The binder covers a short helix on a CMP/dCMP-type deaminase domain-containing protein, the loop that follows it, and a neighboring patch rich in aromatic side chains. It is an 84-residue minibinder that meets this surface with its second and third helices and its C-terminal tail. None of these designs has been made or assayed; structures and outcomes alike are computed.

Target sequence: MNDQGKQFLKLAIEQAKKSVEQGGFPAGAVIVKDGKIVSKAVSIGFIHNDPSGHAETAAIREACKSLKTVNLEDAVMYESIECCVMCFSVAYWAGVSKIVYACKKTPEMVAKHYYEGTTNNLTLNNENNRQIELVFASEFEQESLKVIQDWESQGGFNKK

Starting binder: DEIREYLRKLRVALDEVRAAAARGEQPDRDTVIEAAYYTVLLLQEARARGVDEFDGARYGELGYTVAELRAILRFLFRFLPRAQ

Co-folded model of the target and the binder:
């Protein structure tokens, strides 16, 4: 991943921090097309009473609105934490070419109900008619995980 | 082996959750998460090994099928809020 890609991923992690500041789940996403940021998003489901309002889905929705298209072919999504099945599938239908994530889905996160279950995006991707390139950026995992850990130390979902 | 340890850890935590639920009490959140954690690890190991159970011939009374592990996870998730 080049220096520009690293900056986009750091920006997704910054979105996760902003999500926490707004009372949301610590997730952030950035959509990039042709080397330019098209959208950034935090978790907004609690704001809009929208269970689909994850950061990834919100970023894709905004990118599509901004570009006036449903087709984000050649776009790269940078995300602070690995997609759930819903957001991965939204990226598929949007035609996203590549997803770069800073933090893996772990058994601990599943056990805390941060994810719907033991689903695996690599398996889902291989079964789909079109594959999205999936890149784990392990050098950023501790930075992204710290955002989640800080949110948990402040009470997590029980903050209010 | 790792599987036996996961099964033992699951049994201890799950028994505590079931006991609290049977008394009409809210199970301790950390205990629910612990039981769910080992259930998830066991489901991942079953998938990796291509098996549908950890049977009683090898694991004795600690054994579970994948179907039973999924039922356990569904039960445990009743006590946890969903993430956004």
């Amino acid at each position: 991943m080049n220096d520009q890609g690293k900056q986009f991923l750091k920006l997704a992690i910054e979105q996760a921090k902003k999500s926490v500041e707004q009372g949301g789940f610590p997730a952030g996403a950035v959509i990039v097309k042709d080397g330019k940021i098209v959208s950034k998003a935090v978790s907004i489901g609690f704001i809009h009473n929208d269970p689909s309002g994850h950061a990834e889905t919100a970023a894709i929705r905004e990118a599509c609105k901004s570009l006036k298209t449903v087709n984000l072919e050649d776009a790269v999504m940078y995300e602070s934490i690995e997609c759930c099945v819903m957001c991965f599938s939204v990226a598929y239908w949007a035609g996203v070419s590549k997803i770069v994530y800073a933090c893996k889905k772990t058994p601990e996160m599943v056990a805390k109900h941060y994810y719907e279950g033991t689903t695996n995006n690599l398996t889902l991707n291989n079964e789909n008619n079109r594959q999205i390139e999936l890149v784990f950026a392990s050098e950023f995992e501790q930075e992204s995980l710290k955002v989640i850990q800080d949110w948990e130390s402040q009470g997590g979902f029980n903050k209010k | 082996d790792e599987i036996r340890e996961y099964l033992r850890k699951l049994r201890v935590a799950l028994d505590e959750v079931r006991a609290a639920a049977a008394r009409g009490e809210q199970p301790d959140r950390d205990t629910v998460i612990e039981a769910a954690y080992y259930t998830v690890l066991l489901l991942q190991e079953a998938r990796a090994r291509g098996v549908d159970e950890f049977d009683g011939a090898r694991y004795g009374e600690l054994g579970y099928t994948v179907a039973e592990l999924r039922a356990i996870l569904r039960f445990l998730f009743r006590f946890l809020p969903r993430a956004q």

At the outset, binder helix 2 lies along target P107 to K112 and reaches T118, helix 3 meets target V110, H113 and T118, and the tail rests against target F25, Y114 and F157. Each mutant is built from and compared with the parent sequence, meaning the best design so far. All swaps are in the binder.

The R47E variant, in helix 2, is predicted to be affinity-neutral. The arginine hydrogen-bonds to the backbone of target T118, whereas glutamate finds no lasting partner. That bond appears dispensable, and the parent sequence is unchanged.

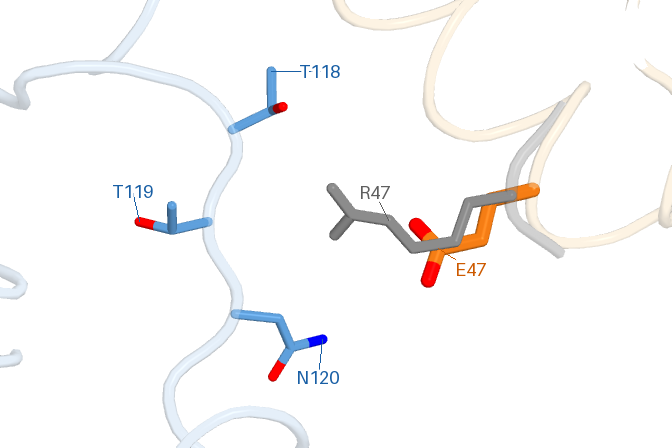
R47E near target T118, T119 and N120, with the old side chain gray, the new one orange and target residues blue. In every panel, a dashed line is a polar contact in that particular model; the description keeps to bonds found in a majority of the models.

With L41Y, also in helix 2, the binder is expected to bind less readily. Leucine rests on target P107, but the tyrosine mutant cannot be placed reliably on the target. The larger ring may not fit beside the proline. L41 stays.

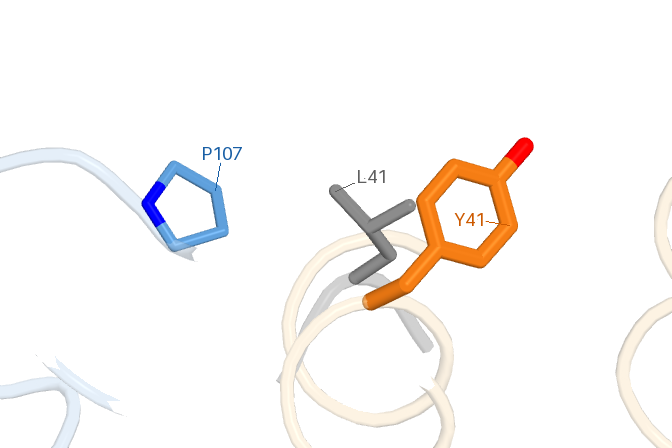
L41Y beside target P107.

Given I33L, earlier in helix 2, the binder is predicted to bind worse. Isoleucine lies against target A111 and K112; with leucine, the binding mode becomes uncertain. Since these side chains are isomers, shape probably matters here, and I33 is retained.

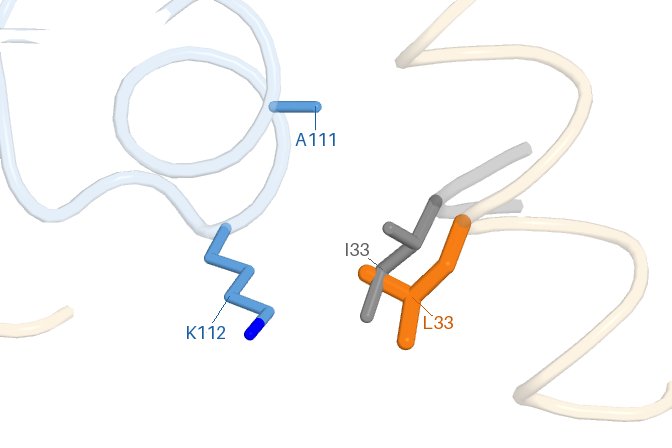
I33L with target A111 and K112.

The F77W variant, in helix 3, is computed to associate more readily than the parent sequence. Tryptophan keeps phenylalanine's contacts with target V110 and H113, reaches E116, and hydrogen-bonds to the backbone of V110 and A111. Binder L80 also meets target K112, while binder V40 and L43 lose target T118. The gain plausibly comes from indole's broader face and its NH donor, which phenylalanine lacks. F77W is carried forward.

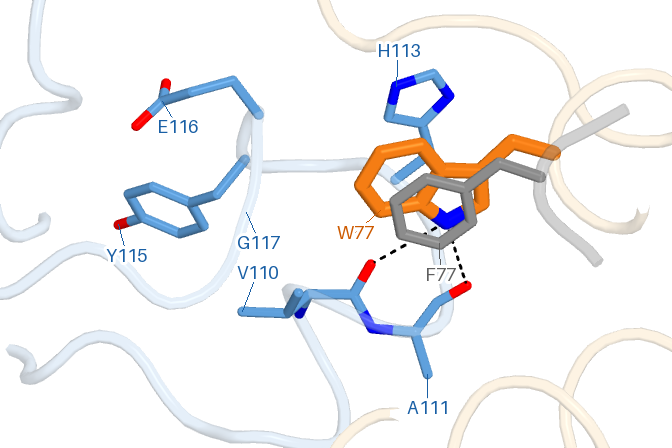
F77W among target V110, A111, H113 and E116.

In silico, Q84W at the tip of the tail looks like a wash. Glutamine only grazes the aromatic patch, while tryptophan settles against target F25, H54 and Y114. However, binder A83 loses its main-chain hydrogen bond to target H113, which may offset the new packing. The swap is not kept.

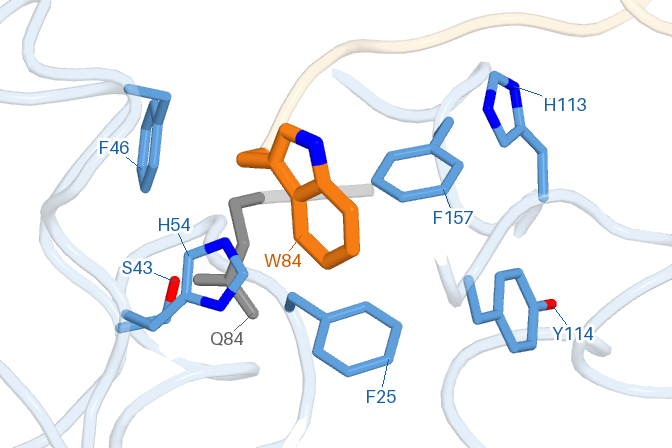
Q84W near target F25, H54, H113 and Y114.

R47Y is modelled as an affinity-neutral change. Tyrosine gives up arginine's bond to the target T118 backbone and merely brushes target T123. As with glutamate, the position seems to contribute little, and R47 remains.

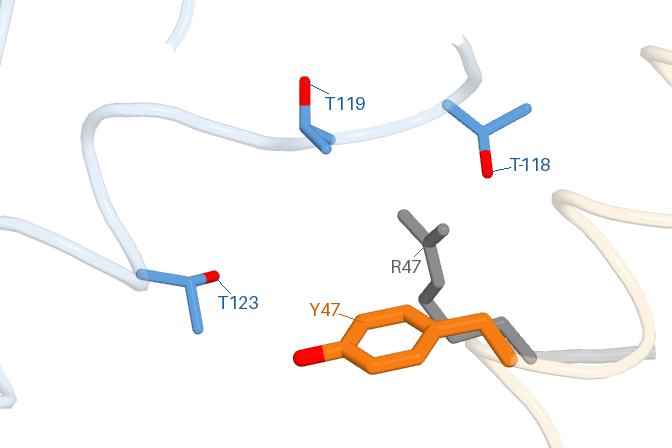
R47Y with target T118, T119 and T123.

Carrying Q44Y in helix 2, the binder is predicted to bind more readily. Glutamine touches only target T118, whereas tyrosine spans P107 and T118. Binder L43 regains target T118, and binder L80 trades its packing on target K112 for a backbone hydrogen bond to H113. Binder W77 loses its bond to target V110, and binder P81 leaves target F157. A ring bridging the target's helix and loop apparently outweighs those losses. Q44Y joins the parent sequence.

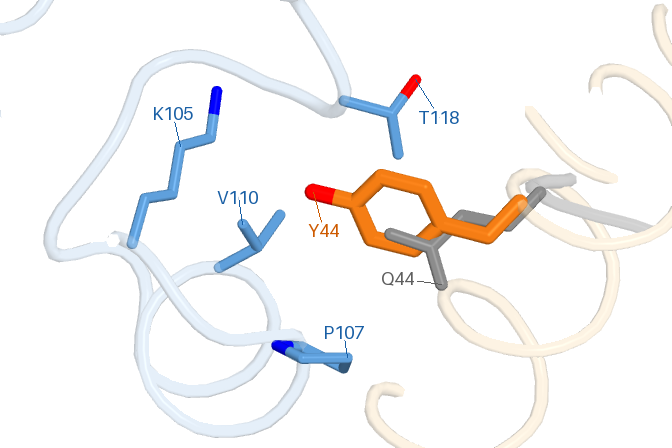
Q44Y near target P107, V110 and T118.

If given R78S/A83R, the binder is expected to bind better. Position 78, in helix 3, makes no persistent contact either way. In the tail, R83 keeps alanine's contacts with target F25, Y114 and F157, adds packing and a hydrogen bond with H54, and bonds to the backbone of Y114 instead of H113. Binder W77, L80 and P81 recover the contacts they lost with Q44Y, while L80's backbone bond goes and binder Q84 leaves target F25 and H54. Arginine's reach and donor groups offer the likelier explanation, but the swaps are not separated here. Both are carried forward.

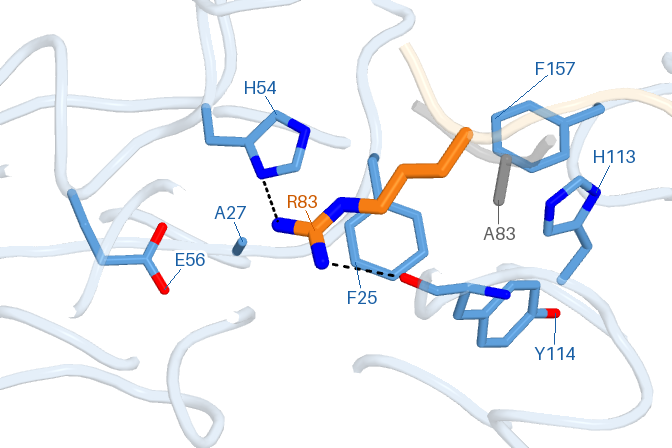
A83R among target F25, H54, Y114 and F157.

The target is predicted to associate less readily with the I33M variant than with the parent sequence. Isoleucine now touches only target K112; methionine adds A111, but binder L80 loses its contact with K112. Taken with I33L, this suggests a preference for a compact, beta-branched side chain. I33 stays.

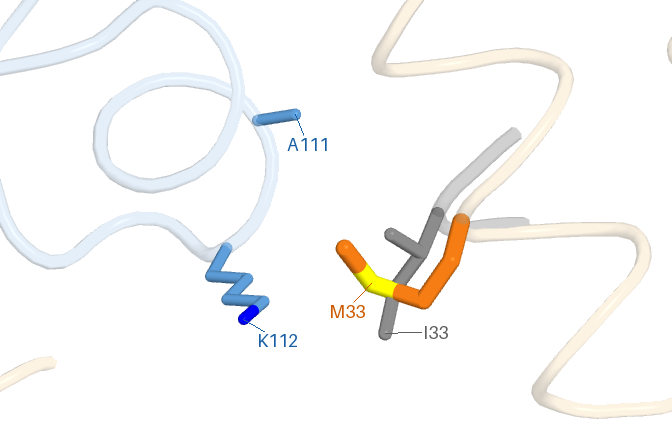
I33M beside target A111 and K112.

Checked computationally, V40E/W77R looks like a large downgrade. In the parent sequence, V40 sits on target P107, V110 and A111, with W77 covering V110, H113 and E116. The mutant has no dependable bound arrangement. Burying charges on this largely nonpolar surface is probably costly, though neither swap can be blamed alone. Both are dropped.

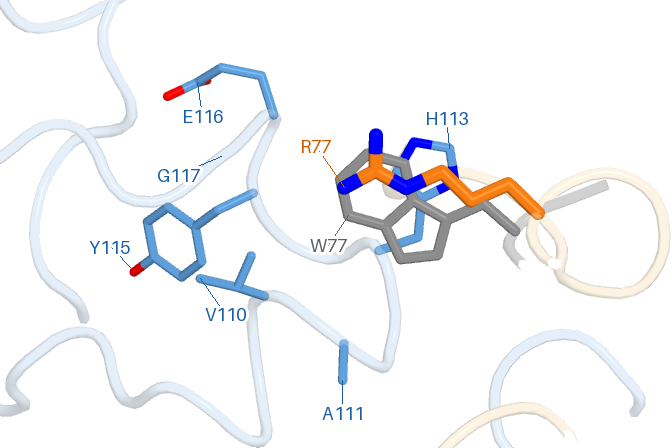
W77R near target V110, A111, H113 and E116.

R83H, in the tail, is predicted to reduce affinity. Histidine still contacts target F25, H54, Y114 and F157, keeps the bond to the Y114 backbone and restores the main-chain bond to H113. It lacks the hydrogen bond to target H54, suggesting that arginine's length or charge matters beyond packing. R83 is retained.

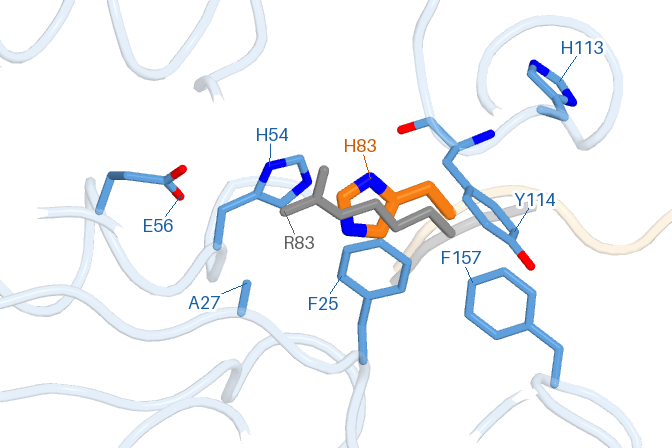
R83H with target F25, H54, Y114 and F157.

With L80Y, just past helix 3, the modelled binder engages the target less readily. Tyrosine preserves leucine's contact with target K112 and adds a hydrogen bond to the A111 backbone, while binder R83 gains a main-chain bond to target H113. These contacts do not explain the decline. L80 stays.

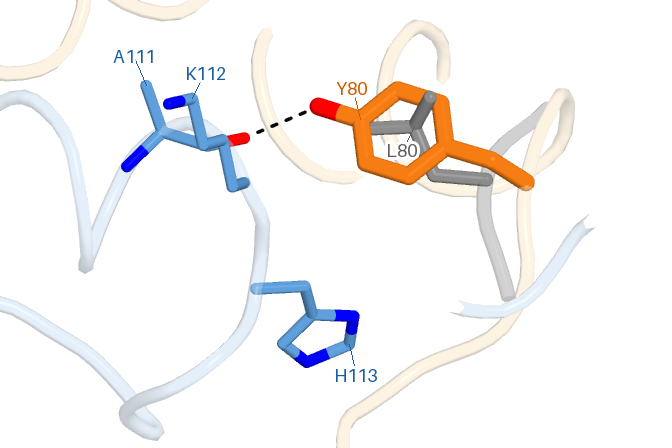
L80Y beside target A111, K112 and H113.

Given L80I, the binder is expected to bind no differently. Isoleucine leans on target K112 as leucine does. Binder R83 gains the main-chain bond to target H113 and binder Q84 meets target F157, without evident benefit. An aliphatic side chain of this size seems sufficient, and the parent sequence stands.

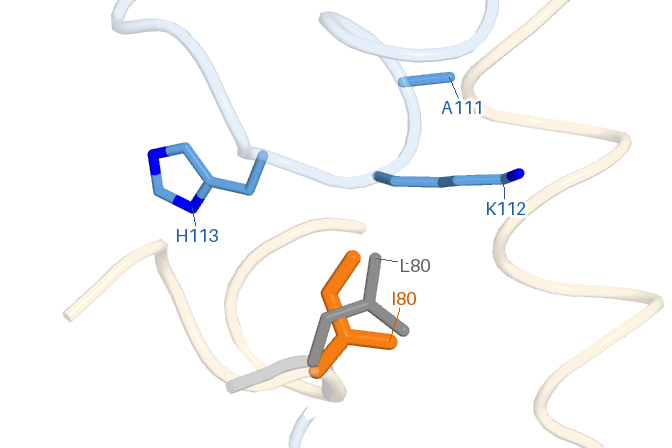
L80I beside target A111, K112 and H113.

The P81H/R83I tail variant is computed to associate far less readily than the parent sequence. H81 touches target F157 as proline does. I83, however, loses all of arginine's contacts and meets target F46 instead, while binder Q84 picks up target F25 and hydrogen bonds to S43 and H54. The tail seems to rearrange without its arginine, and losing proline's rigidity may contribute. Neither swap is kept.

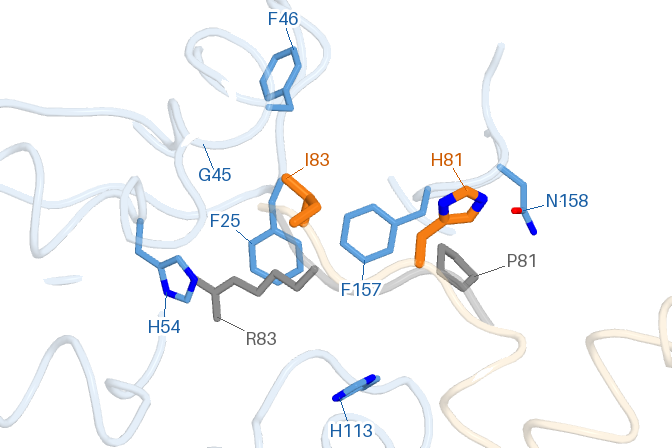
P81H/R83I near target F25, F46, H54 and F157.

In silico, Y44H looks like a downgrade. Histidine still spans target P107 and T118, but binder V40 loses target A111 and binder R83 loses its bond to target H54. New hydrogen bonds from binder R47 to target T118 and from binder Q84 to target S43 apparently do not compensate. The smaller, more polar ring may seat helix 2 less well, and Y44 remains.

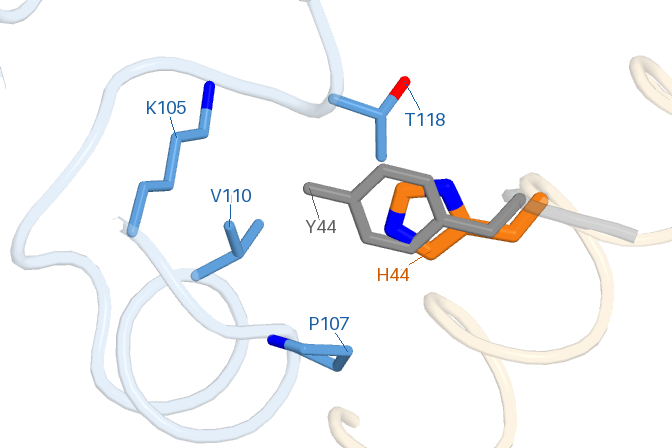
Y44H with target P107, V110 and T118.

A36F/R47N, both in helix 2, is predicted to reduce affinity sharply. In the parent sequence, A36 sits against target A111 and R47 against T118; the mutant yields no trustworthy complex. Since position 47 tolerates other swaps, crowding by phenylalanine is the likelier cause, although it is not tested alone. Both are discarded.

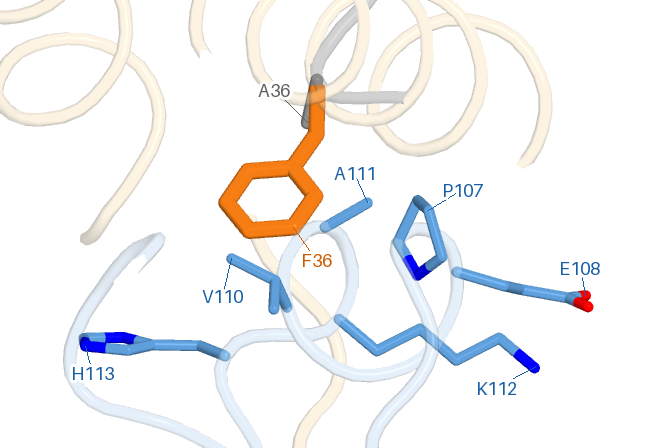
A36F laid onto the earlier design's pose, near target P107, V110, A111 and K112.

Carrying V40F/W77N, the binder is expected to bind far less readily. These swaps replace the valine on target P107, V110 and A111 and the indole bonded to the target backbone, and the mutant's placement is unresolved. Too much bulk at 40, too little at 77, or both could be responsible. The parent sequence is unchanged.

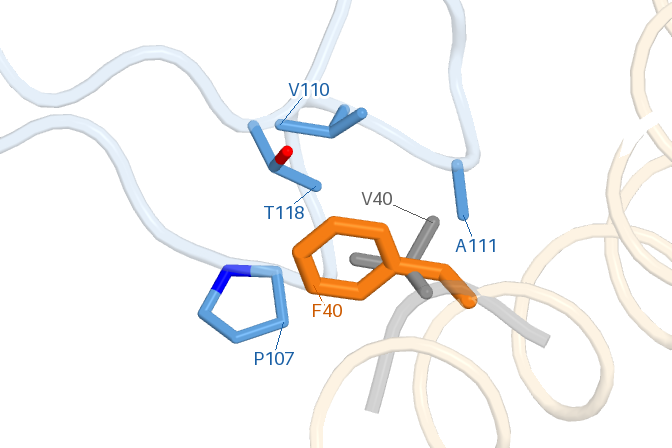
V40F near target P107, V110, A111 and T118.

If given A36G/R70Y, the binder is predicted to bind worse. Glycine retains little of alanine's contact with target A111, and binder V40 loses that residue too. In helix 3, Y70 hydrogen-bonds to target T118, which arginine only skims. Lost packing and glycine's poor helix propensity may outweigh the new bond, but the effects cannot be separated. Neither swap is adopted.

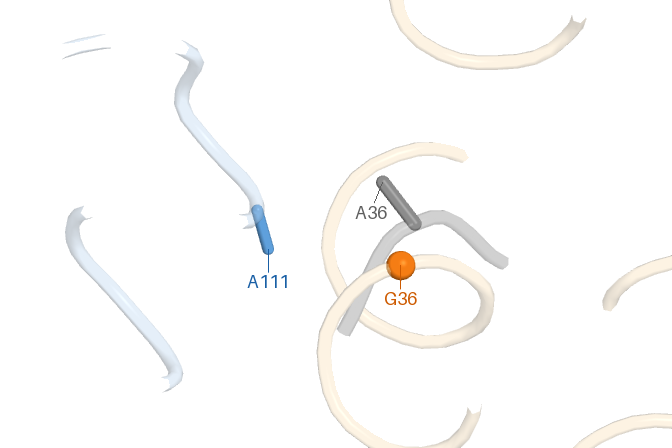
A36G beside target A111.

The best design is Q44Y/F77W/R78S/A83R, which is predicted to bind far better than the starting binder and has a confidently modelled interface.

Final binder: DEIREYLRKLRVALDEVRAAAARGEQPDRDTVIEAAYYTVLLLYEARARGVDEFDGARYGELGYTVAELRAILRFLWSFLPRRQ

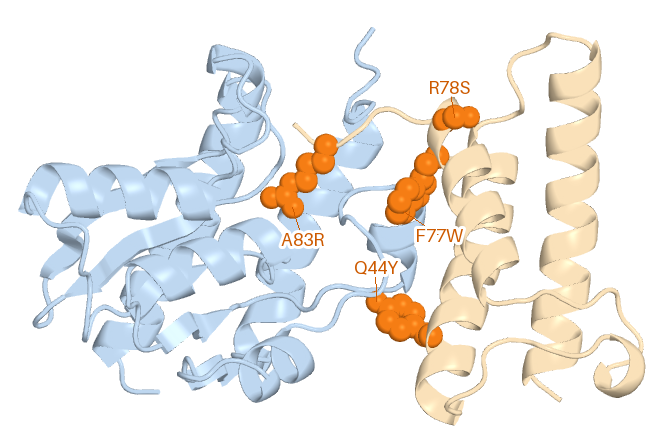
The whole final complex, with the target pale blue, the binder pale orange and the side chains that differ from the start as orange spheres.

On the target's short helix, the predictions favor a close, mostly nonpolar fit: isoleucine at binder position 33, leucine at 41 and, judging only from paired swaps, small alanine and valine at 36 and 40. Around that core they favor tryptophan at 77, which both packs and bonds to the target backbone, and tyrosine at 44, which bridges target P107 and T118. In the tail, they favor leucine or isoleucine at 80 and arginine at 83, lying across the aromatic patch and hydrogen-bonding to target H54 and Y114. Binder positions 47 and 84 accept the single swaps tried there without predicted gain.

The predictions disfavor leucine or methionine at binder position 33, tyrosine at 41 or 80, and histidine at 44 or 83. The paired swaps also caution against charge or bulk at 40, resizing 36, and giving up W77 or the P81 and R83 combination. Added contacts alone are a poor guide, since several mutants gain hydrogen bonds and are still predicted to bind worse.